Client: My target is a fimbrial biogenesis chaperone from Escherichia coli, with this sequence: MNFIKRLVLAISIMPIFAHSAIEGVTLGSTRVIYKSTDEMSVVKATNFSEKNYWLLRSWVSNYFDDQKNECFIVTPPLHRIEPNDEIQLQIKAIREEKIPDDRESLFRLNVLAIPPKTFLSTDGKEIKGHLQFAINSRIKLIYRPARIGEPYDITKKLYVHKFNDLVTIKNPTPFL

The starting binder is a nanobody: EVQLVESGGGLVQAGGSLRLSCVASGILIFKDQIAWYRQPPGNERDWVATIIHAEAHMADSVKGRFTVSRDNAKNTLYLQMNSLEPEDTATYYCWDTYKVIWGQGTLVTVSS

Predicted complex (target, then binder):
Amino acid sequence: MNFIKRLVLAISIMPIFAHSAIEGVTLGSTRVIYKSTDEMSVVKATNFSEKNYWLLRSWVSNYFDDQKNECFIVTPPLHRIEPNDEIQLQIKAIREEKIPDDRESLFRLNVLAIPPKTFLSTDGKEIKGHLQFAINSRIKLIYRPARIGEPYDITKKLYVHKFNDLVTIKNPTPFL
Amino acid sequence: EVQLVESGGGLVQAGGSLRLSCVASGILIFKDQIAWYRQPPGNERDWVATIIHAEAHMADSVKGRFTVSRDNAKNTLYLQMNSLEPEDTATYYCWDTYKVIWGQGTLVTVSS
């Protein structure tokens, strides 16, 4: 990686904080690792809007089919987050006997930010297209059983098979 | 059509008890995550409790005083409220987290 690209990234980080906080809710994590020894995990959600509250609807779904998930709960499941405020969303595993204990399992945390019905505190323009849309933040939730130990680099252990322009990847390890 | 109907609200003295019911139709309550919310007069709705698979998760403000239970045969969720305080005065709602459906609410008034 060249030095110039890293320098430009560092410079842009400082001003981005001032600009990226205009009208949205941001999660403080890009994924959640939930160890079977945890009583809960937390994800911080921050409302960087100076004027508008958002309603946060939070739930866990199955990663691949997005169906409702019975193994996790997020509390509170609906929360009004005030301008410039934050909340620690609590994620707790339930029914852990239903989750395999010999490998990691993949779920999806959803945090849907819903704009207020009456968006009157804008700068005199009542209707902005993106202000009328709900924004769903979707991040990986990985359940890690204590039985499988600490994670390691799995890339050298993946089986990659190519046949007739089809690439198949097999992961024999317990880690995702 | 999914419906949730709350009942059991009323006037109660501080220190008293009350049991609220949430009767569901169109869903099976044991398959969904159902929450209790309350809206104090002039305020926003606050989370009270969530139940799934007979596990209840309570807000700190009501821990030790409120409990949640259900009757699967009646498709009904209960909120048992003990040691009521005037600050518990609110309209109480049940809410399905997946269907995004509210009940119409039941008013609880706690007099000092």

How does it sit?

Consultant: All structures here are models, so every binding effect is a prediction, not a measurement. Numbering runs sequentially along each chain, with no antibody scheme.

The binder's framework residues Y37, W47 and W102, with W95 of CDR3, cover the target's T75 to L78 stretch. Y37 hydrogen bonds to the backbone of target L78, and binder E44 forms a salt bridge with target R80. CDR2 lies against the target's E70, I73, K92, I94 and R95, CDR1 reaches its K68, and CDR3 also meets its R57 and K68. Each candidate mutates the reference, meaning the best binder so far.

Client: In CDR3, W95 rests on target R57, P77 and L78, and Y98 on target K68. How is binding affected by W95N+Y98W?

Consultant: It isn't, really, in the prediction, so the reference stays. N95 only grazes target L78, while W98 keeps target K68 and adds W59. Binder E44 also comes near the like-charged target E82. The larger ring at 98 may offset the ring lost at 95, but the pair can't be separated.

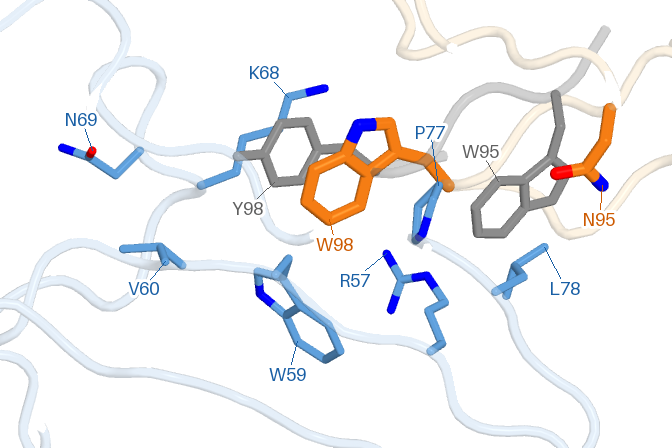
W95N+Y98W near target R57, W59, K68, P77 and L78, with old side chains gray, new ones orange and target residues blue. Throughout, dashed lines are the polar contacts of just the one model drawn; the text goes by what most predictions agree on, which may be fewer bonds.

Client: T97 in CDR3 touches target P77, and its backbone hydrogen bonds to target R57. Does the nanobody bind better with T97G?

Consultant: No, it is predicted to bind far worse, with no reliable placement on the target. Glycine can still make backbone bonds, so the likelier losses are the side chain against the proline and its steadying effect on the loop.

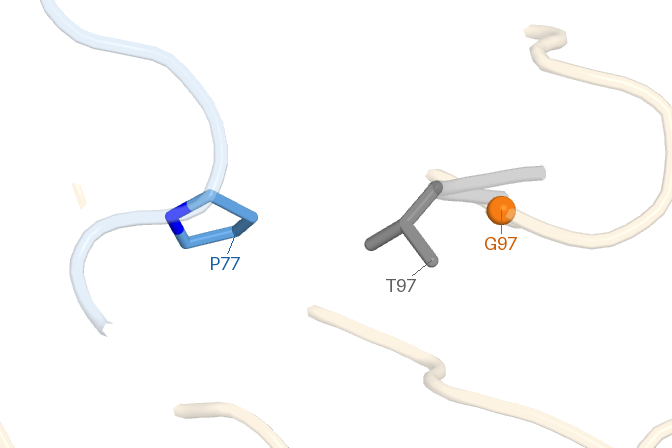
T97G overlaid on the reference pose, beside target P77.

Client: Q33 in CDR1 brushes target N69, F72 and I73, while H57 in CDR2 lies against target I73 and K92. What is the net effect of Q33L+H57M?

Consultant: A large predicted loss, with the binder's position left uncertain. Both mutations remove polar groups, which may matter on this partly charged surface, but either could be responsible.

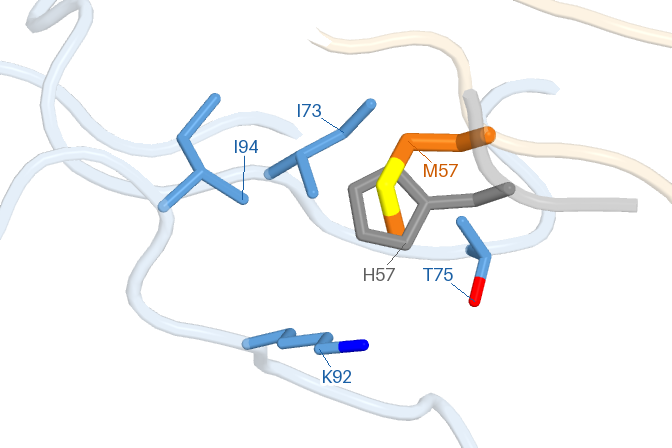
H57M with target I73, T75, K92 and I94.

Client: T50 in CDR2 sits against target I73. T50I: keep or toss?

Consultant: Toss; predicted binding worsens sharply, and no dependable complex emerges. Isoleucine seems a natural partner for another isoleucine, but it adds bulk and removes a hydroxyl, and this spot may need threonine's particular fit.

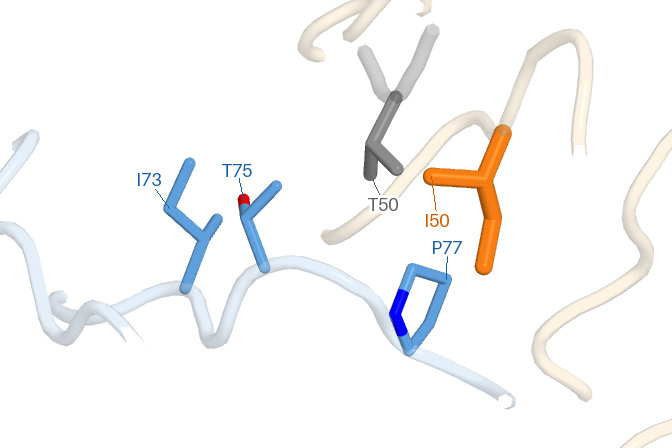
T50I with target I73, T75 and P77.

Client: D32 in CDR1 forms a salt bridge with target K68. Would D32L help or hurt?

Consultant: Hurt, badly, according to the model, which can't settle on a binding mode. Leucine cannot pair with lysine's charge, though aspartate might also matter for the shape of CDR1.

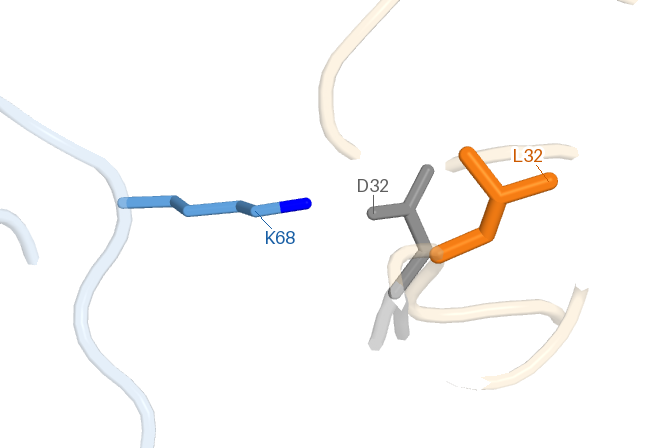
D32L overlaid on the reference pose, beside target K68.

Client: Take both threonines, T50 against target I73 and T97 at target P77 and R57. What's the verdict on T50V+T97A?

Consultant: Unfavorable: much weaker predicted binding, with no trustworthy arrangement. Valine nearly copies threonine's shape, while alanine trims it, and neither has a hydroxyl. The blame can't be divided between them.

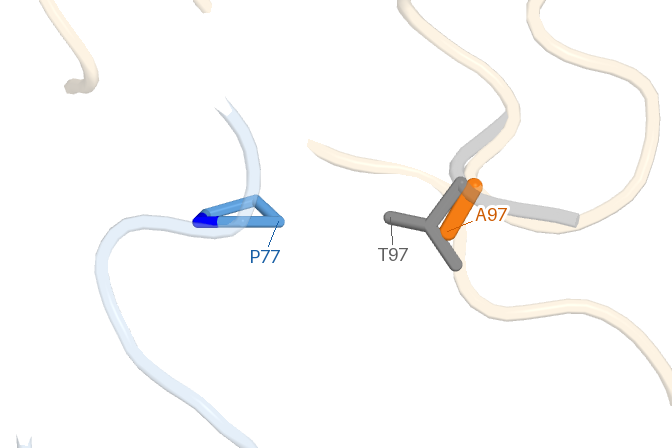
T97A overlaid on the reference pose, beside target P77.

Client: How is binding affected by T50A, which shortens the side chain touching target I73?

Consultant: Very negatively, in the prediction; the docking becomes uncertain. Since smaller alanine fares poorly just as larger isoleucine does, crowding can't be the whole explanation.

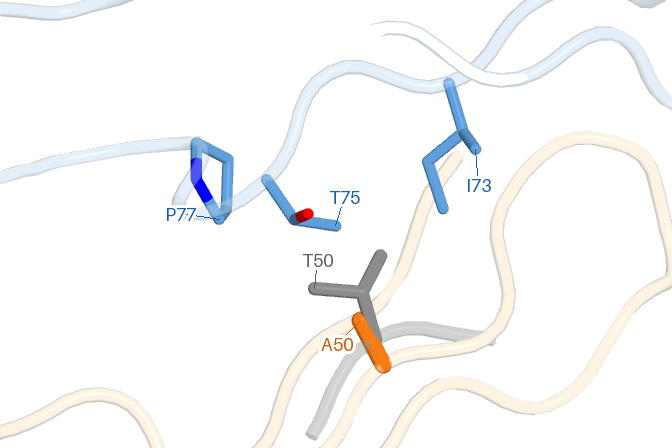
T50A overlaid on the reference pose, with target I73, T75 and P77.

Client: Does the nanobody bind better with T50K at that same contact with target I73?

Consultant: No, far worse is the prediction, again without a well-defined complex. Lysine would put a long, charged chain beside target I73, T75 and P77, none of which can balance the charge.

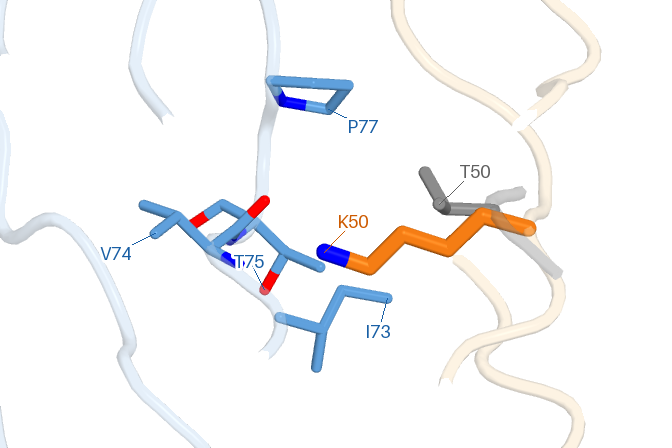
T50K overlaid on the reference pose, with target I73, V74, T75 and P77.

Client: Back to Q33, lightly touching target N69, F72 and I73, and H57, on target I73 and K92. What is the net effect of Q33K+H57L?

Consultant: A large loss in computed binding, and the placement is unreliable. Both candidates at this pair remove the histidine ring, which may suit the isoleucine and the lysine's stem. Both also replace Q33, so the cause stays open.

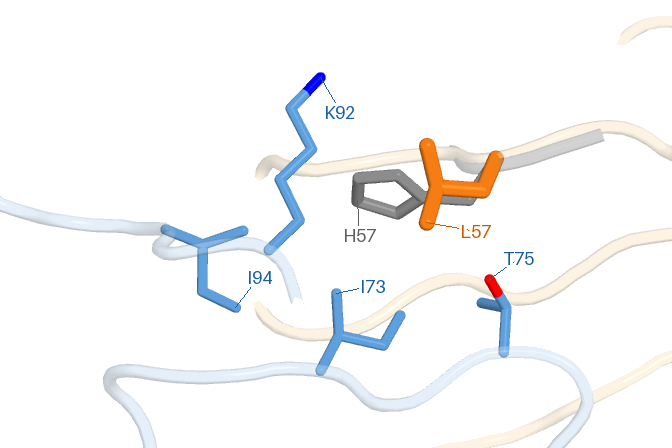
H57L overlaid on the reference pose, with target I73, T75, K92 and I94.

Client: H53 in CDR2 contacts target E70 and R95, hydrogen bonding to R95 and to the E70 backbone. Y98 leans on target K68. H53Y+Y98F: keep or toss?

Consultant: Keep; predicted binding improves, and this becomes the reference. Y53 rests against target E70 and hydrogen bonds to it, though the R95 contacts drop out here. F98 still meets target K68. Tyrosine's larger ring and hydroxyl may suit that polar loop, but this candidate alone can't assign credit.

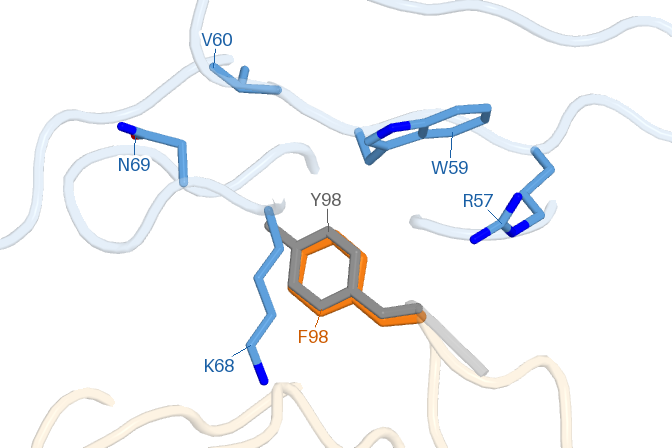
Y98F with target R57, W59, V60, K68 and N69.

Client: E55 in CDR2 touches target I94, and F98 touches target K68. Would E55S+F98Y help or hurt?

Consultant: Help, the prediction says, so both carry forward alongside Y53. S55 and the restored Y98 keep the same partners, so the contacts don't explain the gain. Possibly a small neutral residue is more comfortable than a carboxylate beside the hydrophobic isoleucine.

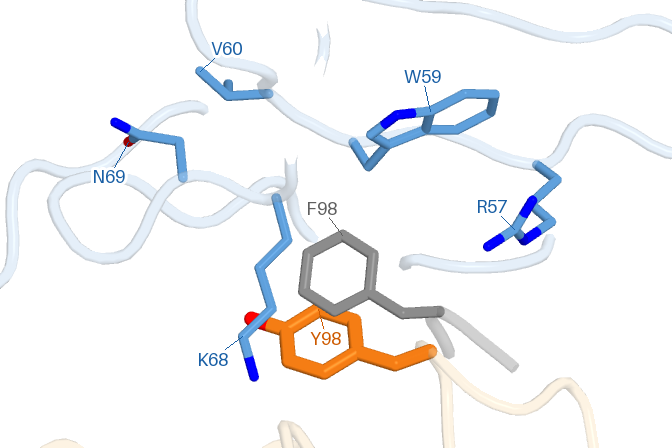
F98Y with target R57, W59, V60, K68 and N69.

Client: H57 lies against target I73 and K92, and V100 in CDR3 now only skims target R57. What's the verdict on H57N+V100S?

Consultant: Unfavorable: far weaker binding is expected, and no clear pose forms. Asparagine is polar but has no ring. Every candidate replacing binder H57 has fallen sharply, which casts suspicion on it, though each carries a second mutation.

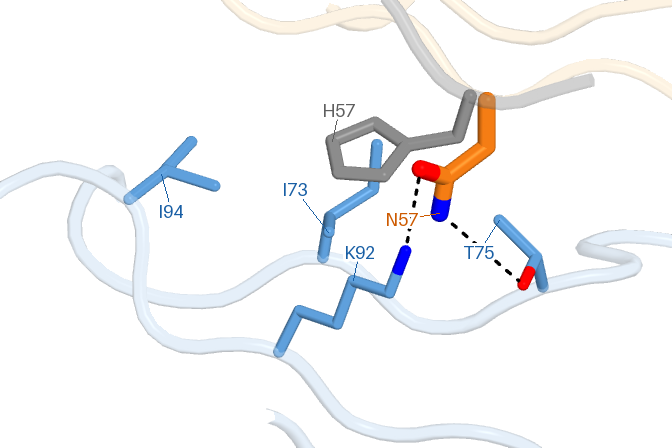
H57N with target I73, T75, K92 and I94.

Client: How is binding affected by V100Q alone, given valine's faint contact with target R57?

Consultant: Positively, in the model, and Q100 joins the reference. It makes fuller contact with target R57. Glutamine's longer, polar side chain plausibly reaches the arginine better, although no hydrogen bond between them is predicted.

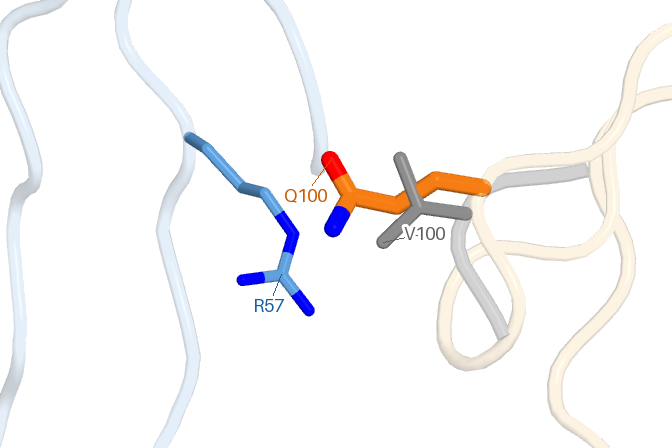
V100Q beside target R57.

Client: T97 meets target P77 and R57, and Y98 meets target K68. Does the nanobody bind better with T97V+Y98V?

Consultant: No, predicted binding is far worse, with no convincing placement. Valine keeps the branched shape at 97 but drops the hydroxyl, and at 98 it removes the ring lying along the lysine. Either loss could matter.

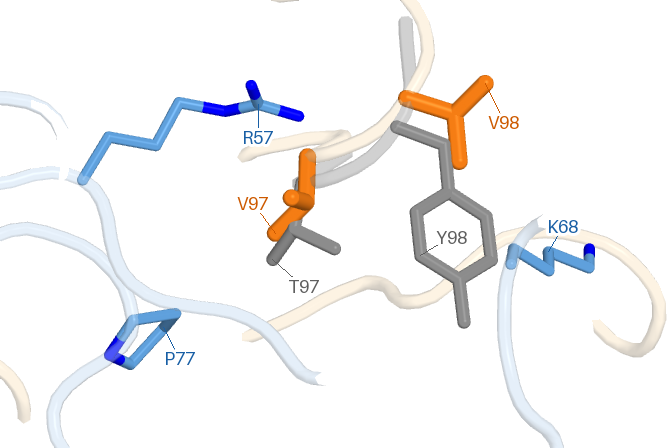
T97V+Y98V overlaid on the reference pose, with target R57, K68 and P77.

Client: In this reference, D32 has no lasting target contact, and S55 touches target I94. What is the net effect of D32G+S55K?

Consultant: A large predicted loss, leaving the complex poorly defined. Glycine may loosen CDR1, which would fit a structural role for the aspartate. Alternatively, lysine may be unwelcome beside the isoleucine, near the target's positive K92 and R95.

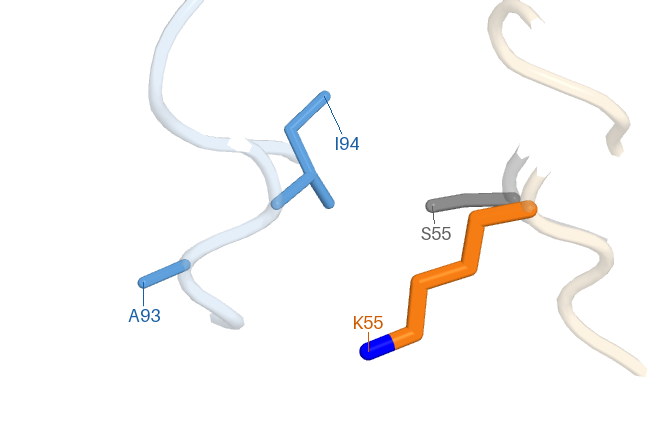
S55K overlaid on the reference pose, with target A93 and I94.

Client: A35 in CDR1 grazes target P77, and I52 in CDR2 now just brushes target I73 and I94. A35Y+I52Y: keep or toss?

Consultant: Toss; computed binding falls steeply, and the model finds no secure fit. Light contact doesn't guarantee spare room, and either tyrosine might crowd the interface or the binder's own loops.

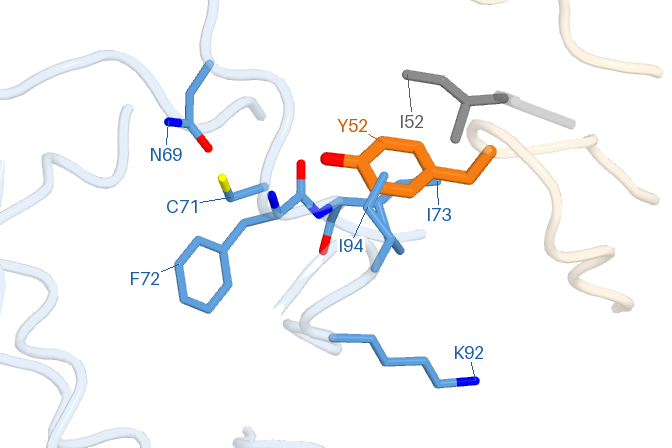
I52Y overlaid on the reference pose, with target N69, F72, I73, K92 and I94.

Client: Y98 rests along target K68. Would Y98F by itself help or hurt?

Consultant: Neither, really, in the prediction, so Y98 stays. F98 holds the same contact, suggesting the hydroxyl is dispensable. That points to H53Y and E55S as the sources of the earlier paired gains, though the backgrounds differ.

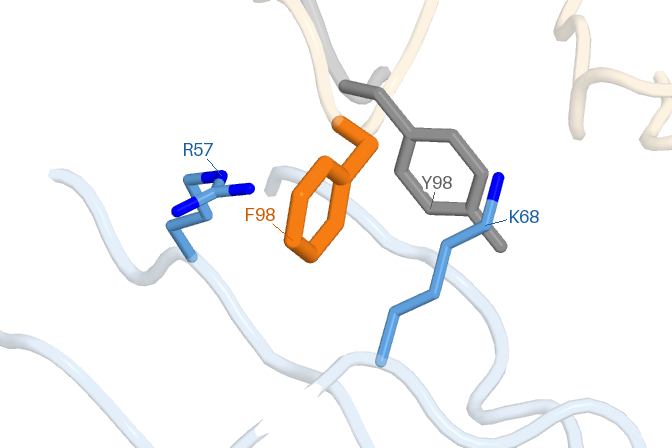
Y98F with target R57 and K68.

Client: T50 still sits against target I73. What's the verdict on T50H?

Consultant: Unfavorable: much weaker predicted binding. Yet H50 touches target I73, T75 and P77 and hydrogen bonds to T75, and binder D32 regains its salt bridge with target K68. Those contacts don't explain the drop, and they show that a richer contact pattern needn't make a better design.

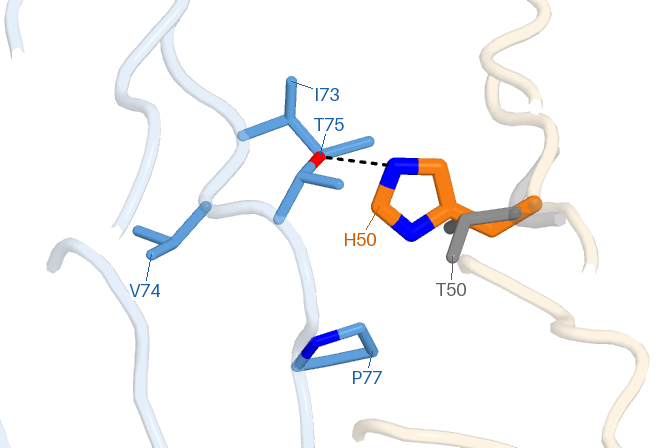
T50H with target I73, V74, T75 and P77.

Client: Which design comes out best overall?

Consultant: The one carrying H53Y+E55S+V100Q. It is predicted to bind far better than the start, with a confidently modelled interface. Its sequence is: EVQLVESGGGLVQAGGSLRLSCVASGILIFKDQIAWYRQPPGNERDWVATIIYASAHMADSVKGRFTVSRDNAKNTLYLQMNSLEPEDTATYYCWDTYKQIWGQGTLVTVSS

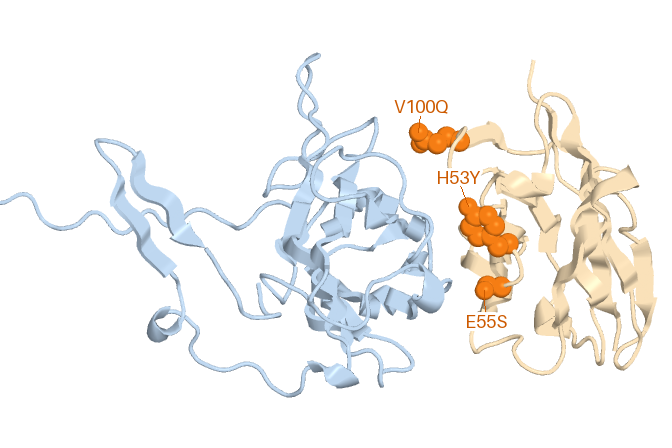
The whole final complex, with the target pale blue, the binder pale orange and side chains that differ from the start as orange spheres.

Client: What does this target want from a binder?

Consultant: The predictions favor aromatic cover over the target's T75 to L78 stretch, supplied by binder Y37, W47, W95 and W102, with binder E44 pairing with target R80. Of these, only W95 is varied, and its loss is tolerated alongside Y98W.

They favor threonine at binder 50, against target I73, and at 97, against target P77. H57 and Q33, also on target I73, are safest retained, as is D32 despite its inconstant salt bridge. Toward the edges, they favor tyrosine at 53, which lies against target R95 in the final model, small neutral serine at 55 by target I94, an aromatic ring at 98 along target K68, and glutamine at 100 reaching target R57.

They argue against replacing T50 with smaller, larger or charged residues, stripping the side chain from T97, or making D32 hydrophobic. On the less certain evidence of paired mutations, also avoid bulky rings at 35 and 52 and lysine at 55.